Side-chain substitutions in a minibinder against an AraC-like DNA-binding protein

The starting design was a 71-residue minibinder that lay with its first and third helices against an AraC-like DNA-binding protein from Bacteroidota.

Target sequence: MKVEFEIVKPDEHSSFRFLYQNKNTCEFVWQYHYHPEYELVCVLYGDGTRHVGNHLSMYQNGDLVLIGSNMPHSGFGLNATDPHEEIVVQIRPEVMKQWISDFPEMKEVALLMERSRHGIKFEGKTKKEVTKMLIGLKNVSAFEKHLGMLKVLHKLGGSEEYVMLNEQPILGELIRKHRSRLQKIFTYVENYYQEDIDIQKVADIANISVPSFCNYFKKMTHITYTEFVNRYRIQKACMLLQQDKTISEVCFECGFNNVTYFNKIFKRIVHKTPSDFRVDK

Starting binder sequence: MTEKEFFIALLRFLISEMREEIERTGNPKVKYLLSKLEMLLEEVQKSKSDEVSSDAFFRFFLIQMAFPNTQ

A model of the two together, with the target as the first chain:
């Protein structure tokens, strides 16, 4: 499934984006896309398709959906017929954290944001009342929108009138897991590049089998783990060659066991011999 | 999700963390790393290939390891 990244910016003099759209055509279309911002979509008028994470359904006579950070989704006006009106509110995770942290009265909003990783459709009285609140914020100051959004989020957080759109958290959780795995691999390389290459050890750190690690790593980086470590060793060698050290000392200090092999790898990556590199710079 | 799309998501995640750190501390080292990371993101987005080069991934690695907030 092809997904695009959207760059979102806060409104002028605001910490978040509050967008009112009145579309009479199908040309306003965000295909399946994602962004770090939490997104509250309120379709004021119209029918259309709700595509949030892996969930696909229809809405009639408006919609109210909260989409978690980095959750893939399509624009709600996609393939909509006229008329269609919506309010879209997009709030950066760091702003949301500042609104919630150290404020016990915002506990329900914190829980709401965790639930939003599934995508949340609001229904009933909550949908009607929040829609009215959002309409009331269209033409007010940035300060009044700030206060109004805190009230909206608090009301959504206290509501039981919702349905989760996906059984599993989507994309944001996946990205976080992959980032954590990559961080562990990178830290291991930084700390142990001087020692003999041990693919079993790094695979254990990544919490996957050796064959899975080798496939994963080559797919992500387009080189083997051994080649990646050797590239890091050569970058360290370039720095050490500027010191009063012999070529041999640099070789072994970077974790190579053989000066002939070191010279081969160095020339392949740097396109100069170690001696030529030192003389030129 | 393509390899490129996933890599862009990783870059944007780190960008978000660096922006939070800058807002909290004003650390000029993090401002410098952010500028390098934003340049990398732009280069990857402009590439016609759906694949991420090993050079791009290695630059991401170096930037991430230089970032003092690793948690």
């Amino acid at each position: 499934m092809k997904v695009e990244f959207e760059i979102v910016k806060p409104d002028e003099h605001s910490s978040f984006r509050f967008l009112y759209q009145n579309k009479n055509t199908c040309e306003f279309v965000w295909q399946y896309h994602y962004h770090p911002e939490y997104e509250l979509v309120c379709v004021l008028y119209g029918d259309g398709t709700r595509h949030v994470g892996n969930h696909l359904s229809m809405y009639q006579n408006g919609d109210l959906v909260l989409i978690g950070s980095n959750m893939p989704h399509s624009g709600f006006g996609l393939n909509a017929t006229d008329p269609h009106e919506e309010i879209v509110v997009q709030i950066r995770p760091e702003v949301m954290k500042q609104w919630i942290s150290d404020f016990p009265e915002m506990k329900e909003v914190a829980l709401l944001m965790e639930r939003s990783r599934h995508g949340i459709k609001f229904e009933g009285k909550t949908k009607k009342e929040v829609t009215k609140m959002l309409i009331g914020l269209k033409n007010v100051s940035a300060f009044e929108k700030h206060l109004g959004m805190l009230k909206v989020l608090h009301k959504l957080g206290g509501s039981e009138e919702y349905v989760m759109l996906n059984e599993q958290p989507i994309l944001g959780e996946l990205i976080r897991k992959h980032r954590s795995r990559l961080q562990k691999i990178f830290t291991y390389v930084e700390n142990y590049y001087q020692e003999d290459i041990d693919i079993q050890k790094v695979a254990d750190i990544a919490n996957i089998s050796v064959p899975s690690f080798c496939n994963y790593f080559k797919k992500m980086t387009h080189i083997t783990y051994t080649e990646f470590v050797n590239r890091y060793r050569i970058q360290k060698a370039c720095m050490l060659l500027q010191q009063d050290k012999t070529i041999s000392e640099v070789c072994f200090e970077c974790g190579f066991n053989n000066v002939t092999y070191f010279n081969k790898i160095f020339k392949r990556i740097v396109h100069k011999t170690p001696s030529d590199f030192r003389v030129d710079k | 999700m393509t390899e490129k799309e996933f890599f862009i998501a990783l870059l944007r995640f780190l960008i978000s963390e660096m922006r939070e750190e800058i807002e909290r501390t004003g650390n000029p080292k993090v401002k410098y790393l952010l500028s390098k990371l934003e340049m990398l993101l732009e280069e990857v987005q402009k590439s016609k290939s759906d694949e991420v080069s090993s050079d791009a991934f290695f630059r991401f690695f170096l930037i991430q390891m230089a970032f003092p907030n690793t948690q």

On binder helix 1, F6, A9, L10 and F13 gathered around target I175, H178 and R179. On helix 3, F57, F58, F60 and F61 covered a largely hydrophobic target surface including F186, F228 and Y232. All structures and effects described here were computational predictions, untested by experiment. Each candidate was compared with the parent sequence, the best design up to that point.

The first candidate changed F to L at position 13 and E to Y at position 20, both in helix 1. F13 had rested on target I175 and R179, while E20 had no stable partner. The variant showed better predicted binding and became the parent sequence. In a shifted pose, L13 kept the R179 contact, Y20 found no lasting partner, and binder Q64 gained a hydrogen bond to R179. The smaller leucine may have let the binder settle differently, although neither substitution was tested alone.

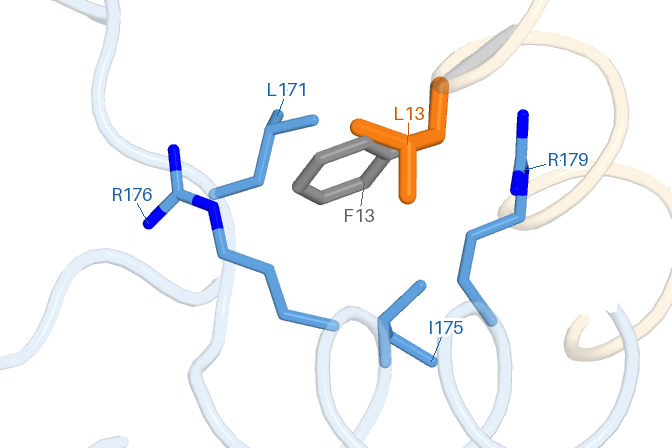
F to L at position 13, with the old side chain gray, the new one orange, and target L171, I175, R176 and R179 blue. Each close-up shows one of several predicted models, with close polar atoms joined by dashes; the description keeps to bonds found in a majority of the models.

Changing S to G at position 16 removed a helix 1 side chain with no persistent target contact. Carrying it, the binder was predicted to bind about as well as the parent sequence, which was retained. The pose moved and glycine only grazed target F5 and Y34, suggesting that little had been gained or lost.

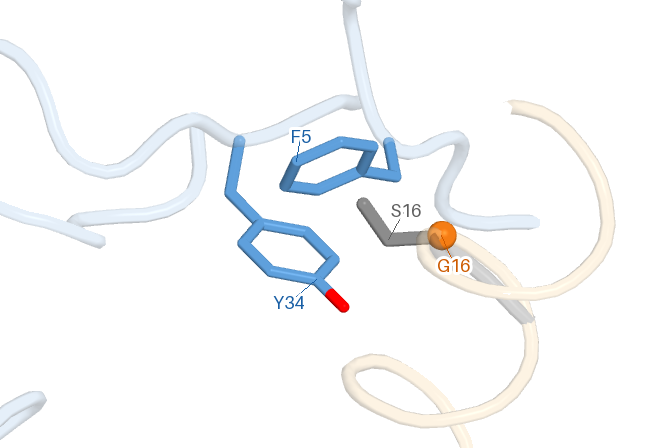
S to G at position 16, with target F5 and Y34.

In helix 3, F to L at position 57 replaced a ring lying against target L182, F186, M220 and T221. When introduced, it impaired predicted binding. No reliable pose emerged, but leucine was plausibly too small to span this hydrophobic site.

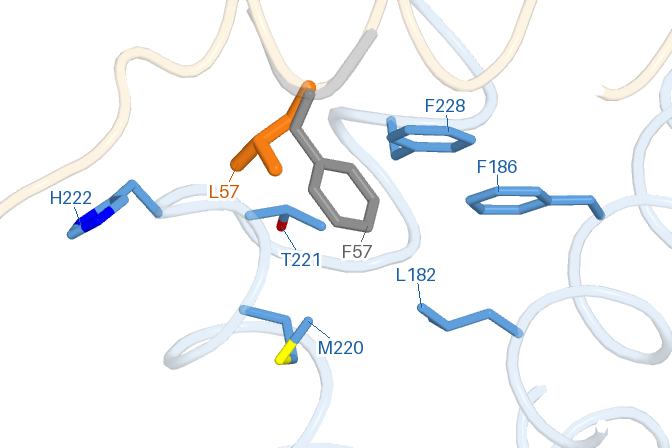
F to L at position 57, with target L182, F186, M220 and T221.

The next candidate paired E to N at position 3 with F to Y at position 61. E3 had hydrogen-bonded to target H222, and F61 had nestled among target F186, F228 and Y232. Predicted binding fell sharply, and the binder could not be placed with confidence. A hydroxyl may have been costly to bury among those rings, though the change at position 3 could also have contributed.

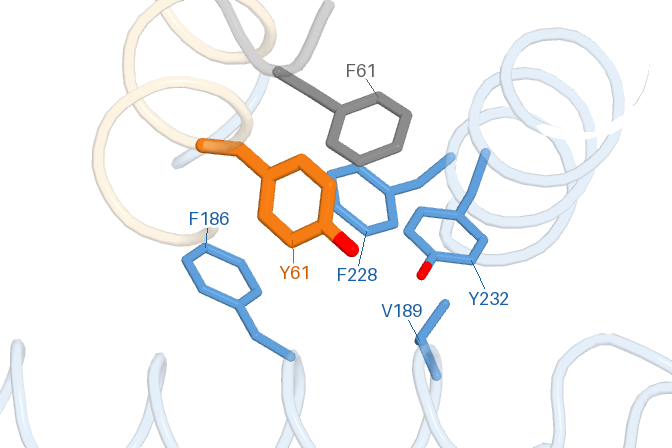
F to Y at position 61, with target F186, V189, F228 and Y232.

F to I at position 57 and F to E at position 61 together replaced two rings that met target F186. This variant's computed binding was far weaker than that of the parent sequence, with no dependable pose. Lost aromatic surface and a charge in a hydrophobic site were both likely penalties.

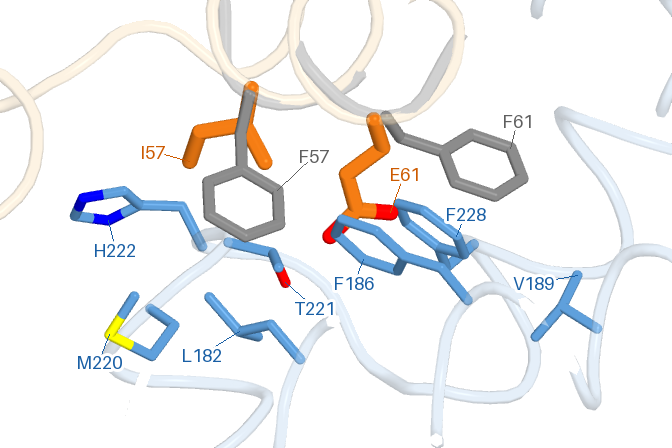
F to I at position 57 and F to E at position 61, with target L182, F186, M220 and F228.

In helix 1, F to M at position 6 altered a residue touching target I175, H178 and M220. The variant showed better modelled binding and was carried forward. Methionine stayed against I175 and H178 as the pose shifted. Binder E3 reached target K219 and binder T70 formed hydrogen bonds with target Q183, while binder Q64 lost its bond to target R179. A flexible hydrophobic chain may have allowed a better overall fit.

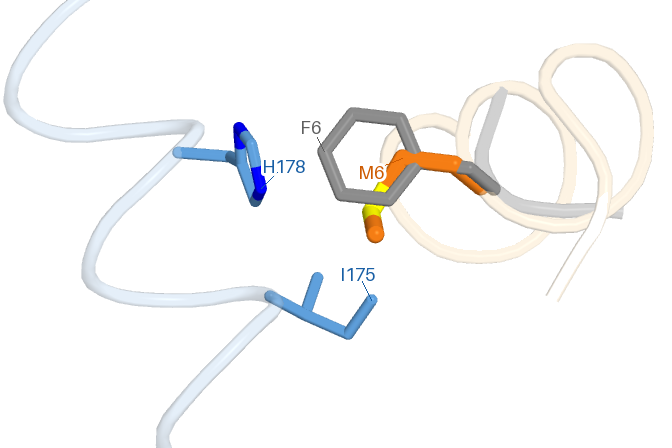
F to M at position 6, with target I175 and H178.

A to E at position 9 was combined with F to L at position 61. A9 had touched target I175, and F61 the target's aromatic cluster. With these substitutions, the binder was expected to be much weaker than the parent sequence. Its placement was uncertain, and either a charge beside isoleucine or the missing ring could have been responsible.

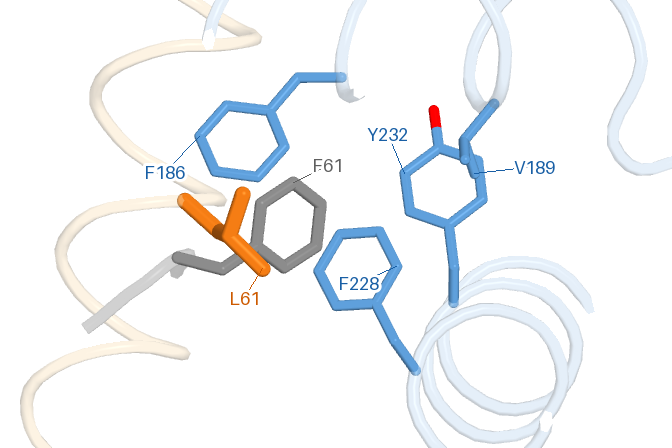
F to L at position 61, with target F186, V189, F228 and Y232.

In helix 3, D to Q at position 55 and F to W at position 60 changed residues that had, respectively, formed a salt bridge with target R231 and leaned on target F186. Together they severely impaired predicted binding, leaving no trustworthy pose. The lost charge or the bulkier ring might have explained this.

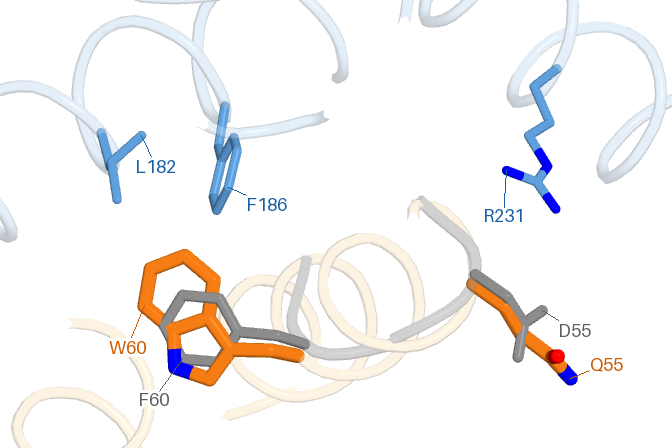
D to Q at position 55 and F to W at position 60, with target L182, F186 and R231.

L to F at position 14 and E to Y at position 17 followed in helix 1. L14 had brushed target R179, with which E17 formed a salt bridge. Modelled binding dropped steeply, and no clear pose was found. Two added rings may have crowded the arginine while depriving it of an acidic partner.

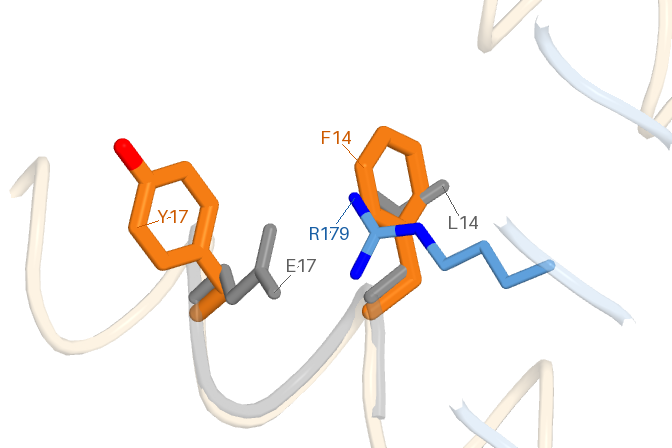
L to F at position 14 and E to Y at position 17, with target R179.

Another candidate changed M to R at position 1 and Q to M at position 64, which had contacted target I175 and F186, respectively. Its predicted binding was far below that of the parent sequence. Without a reliable pose the cause remained unclear, although arginine seemed a poor partner for isoleucine.

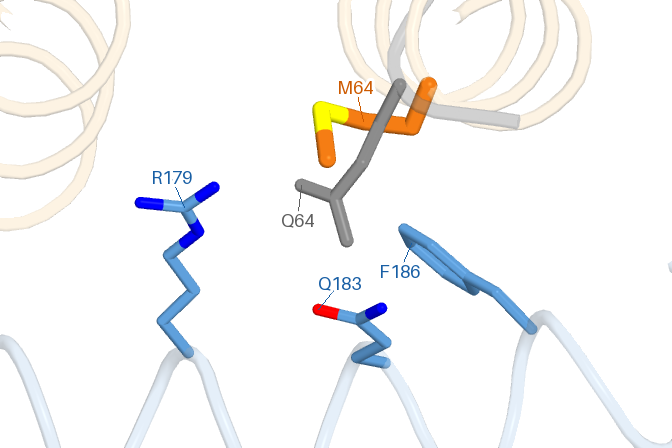
Q to M at position 64, with target R179, Q183 and F186.

M to Y at position 6 came with E to D at position 17. M6 had lain against target I175 and H178, and E17 had paired with target R179. The variant showed poorer computed binding. D17 preserved the salt bridge, but Y6 touched only I175, and the shifted binder lost its contact with target K219 and one hydrogen bond to target Q183. The rigid ring was the likelier, though unproven, cause.

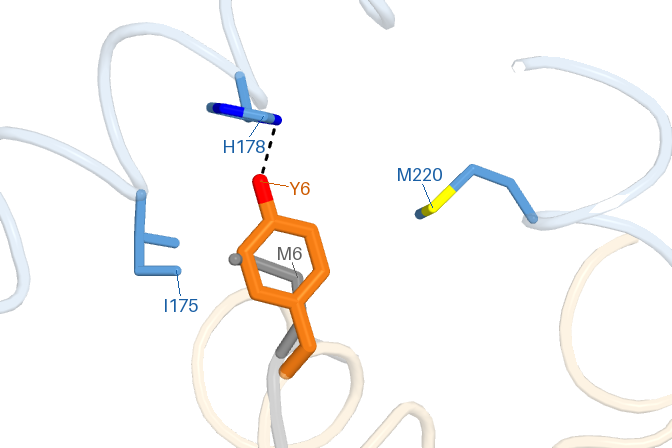
M to Y at position 6, with target I175, H178 and M220.

In the loop before helix 3, E to T at position 51 and V to Q at position 52 altered two contacts with target H222, the second a backbone hydrogen bond. Carrying both, the binder was predicted to be far weaker. Neither new residue held the target, and binder S54 and T70 lost target I223 and Q183, respectively. The loop therefore appeared to help position helix 3.

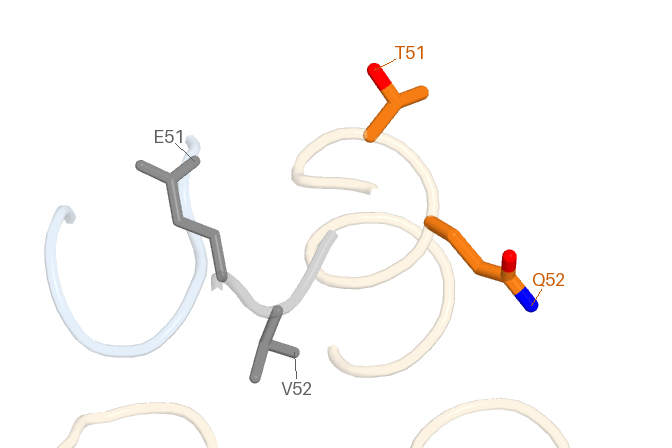
E to T at position 51 and V to Q at position 52, with no target residue near enough to draw.

R to F at position 12 was then paired with E to D at position 17. R12 had no stable contact in the parent sequence, while E17 bridged to target R179. The pair improved predicted binding, and both were carried forward. F12 settled against target Y32, H51 and N54, and D17 kept the bridge. As the pose shifted, binder M1 reached target I170 and binder E5 gained a backbone hydrogen bond to N54. The new aromatic packing probably helped, though it was not tested separately.

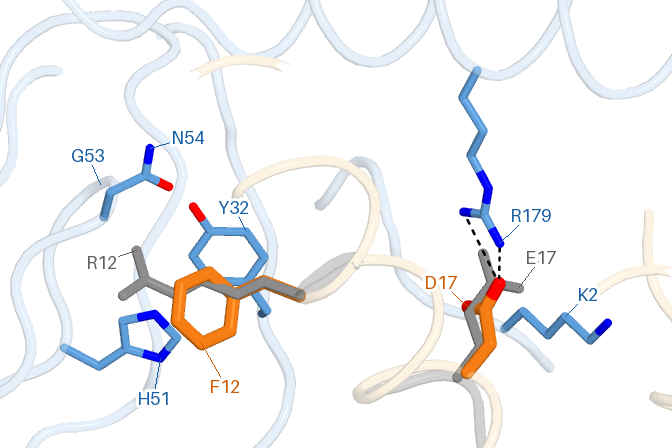
R to F at position 12 and E to D at position 17, with target Y32, H51, N54 and R179.

I to L at position 63, in helix 3, and N to R at position 69, in the following loop, involved residues without persistent target contacts. Computed binding went down. R69 only skimmed target Q183, while the pose moved, binder M1 lost target I170 and I175, and binder E5 lost its bond to target N54. The local contacts did not explain these effects.

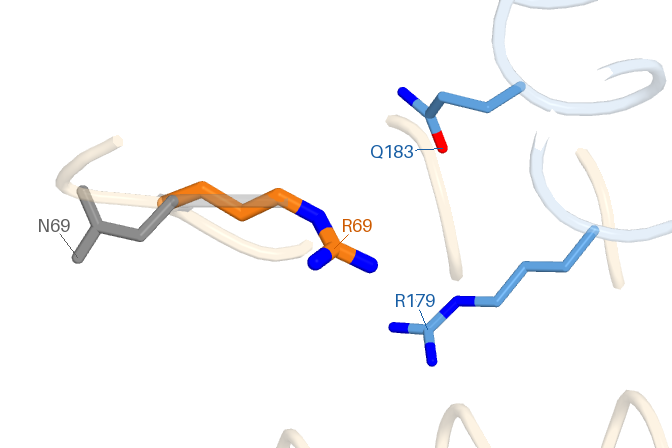
N to R at position 69, with target R179 and Q183.

S to G at position 16 returned alongside Q to D at position 64. S16 now lay against target Y32 and hydrogen-bonded to its backbone, whereas Q64 only brushed target Q183 and F186. This variant's modelled binding was weaker than that of the parent sequence. D64 touched F186 and gained a salt bridge to target R179, but G16 made no stable contact, and the shifted binder lost target I170 and the hydrogen bond to target N54. Removing serine may have become costly once it had a partner, though the two effects were not separated.

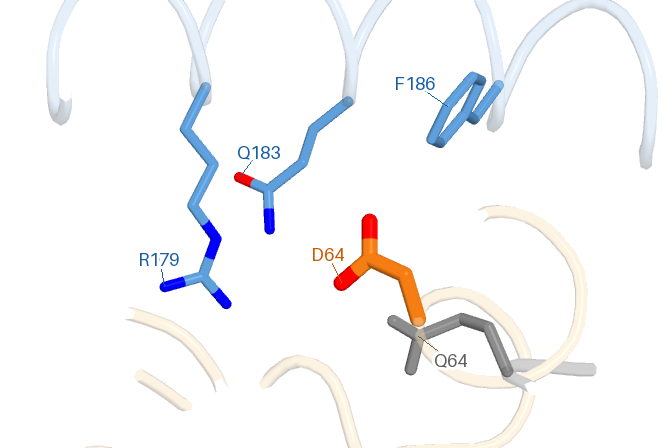
Q to D at position 64, with target R179, Q183 and F186.

I to R at position 8 replaced a helix 1 residue resting on target N54. The variant showed poorer predicted binding. Arginine found no lasting partner, binder E5 lost its bond to N54, and binder M1 moved from target I170 to L171. The compact isoleucine had probably helped seat this end of the helix.

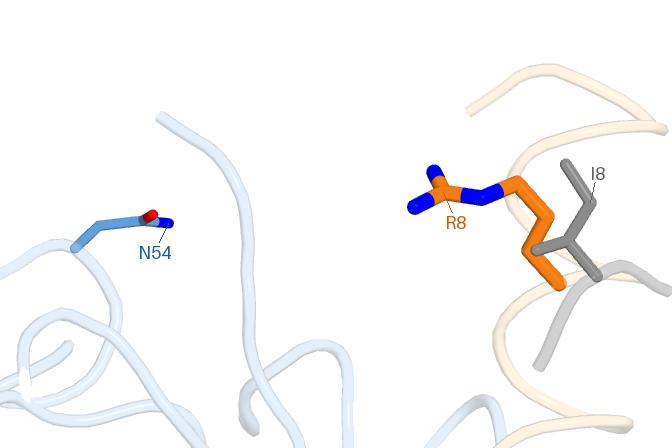
I to R at position 8, with target N54.

S to M at position 16 replaced the hydroxyl bonded to the backbone of target Y32. Carrying methionine, the binder was expected to be weaker than the parent sequence. M16 only grazed target H51 and L78, and binder E3 exchanged target H222 for K219. The extra bulk apparently could not compensate for serine's hydrogen bond.

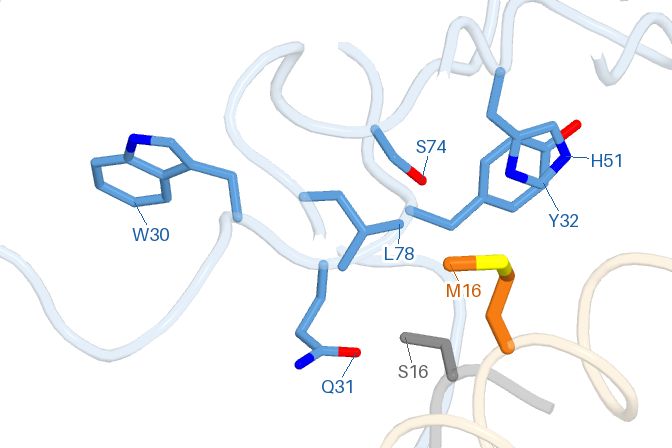
S to M at position 16, with target W30, Y32, H51 and L78.

The best design thus carried M6, F12, L13, D17 and Y20. It had a confidently modelled interface and was predicted to bind far better than the starting design.

Final binder sequence: MTEKEMFIALLFLLISDMRYEIERTGNPKVKYLLSKLEMLLEEVQKSKSDEVSSDAFFRFFLIQMAFPNTQ

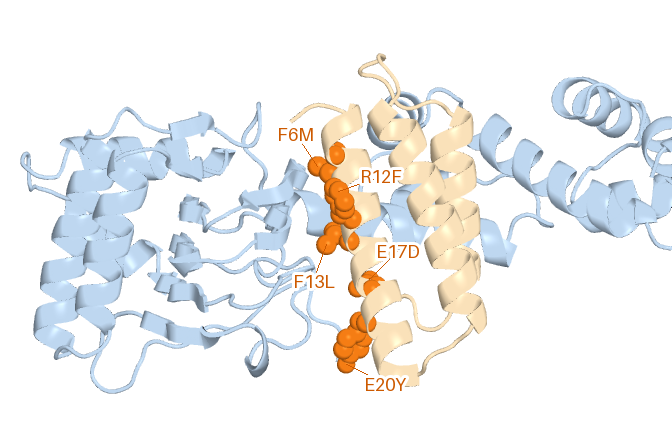
The final complex, with the target pale blue, the binder pale orange, and side chains differing from the start as orange spheres.

For this target, the predictions favored phenylalanine at binder positions 57 and 61, the first against target L182, M220 and T221 and the second among target F186, V189, F228 and Y232. Every candidate replacing either fared worse, although position 61 was never changed alone. Binder F58, F60, L62 and M65 extended this hydrophobic face, and loop residues E51 and V52 were best kept beside target H222.

Along binder helix 1, the predictions favored flexible methionine at position 6, isoleucine at 8 and a small hydrogen-bonding serine at 16. Paired substitutions also supported an aromatic ring at 12, leucine at 13 and an acid of either length at 17, facing target R179. Binder Y20, initially unengaged, ultimately lay against target M1, K2, F28 and W30. The changes to avoid appeared to be rings at binder positions 6 and 17, charges facing hydrophobic target residues, and disturbance of the loop before helix 3.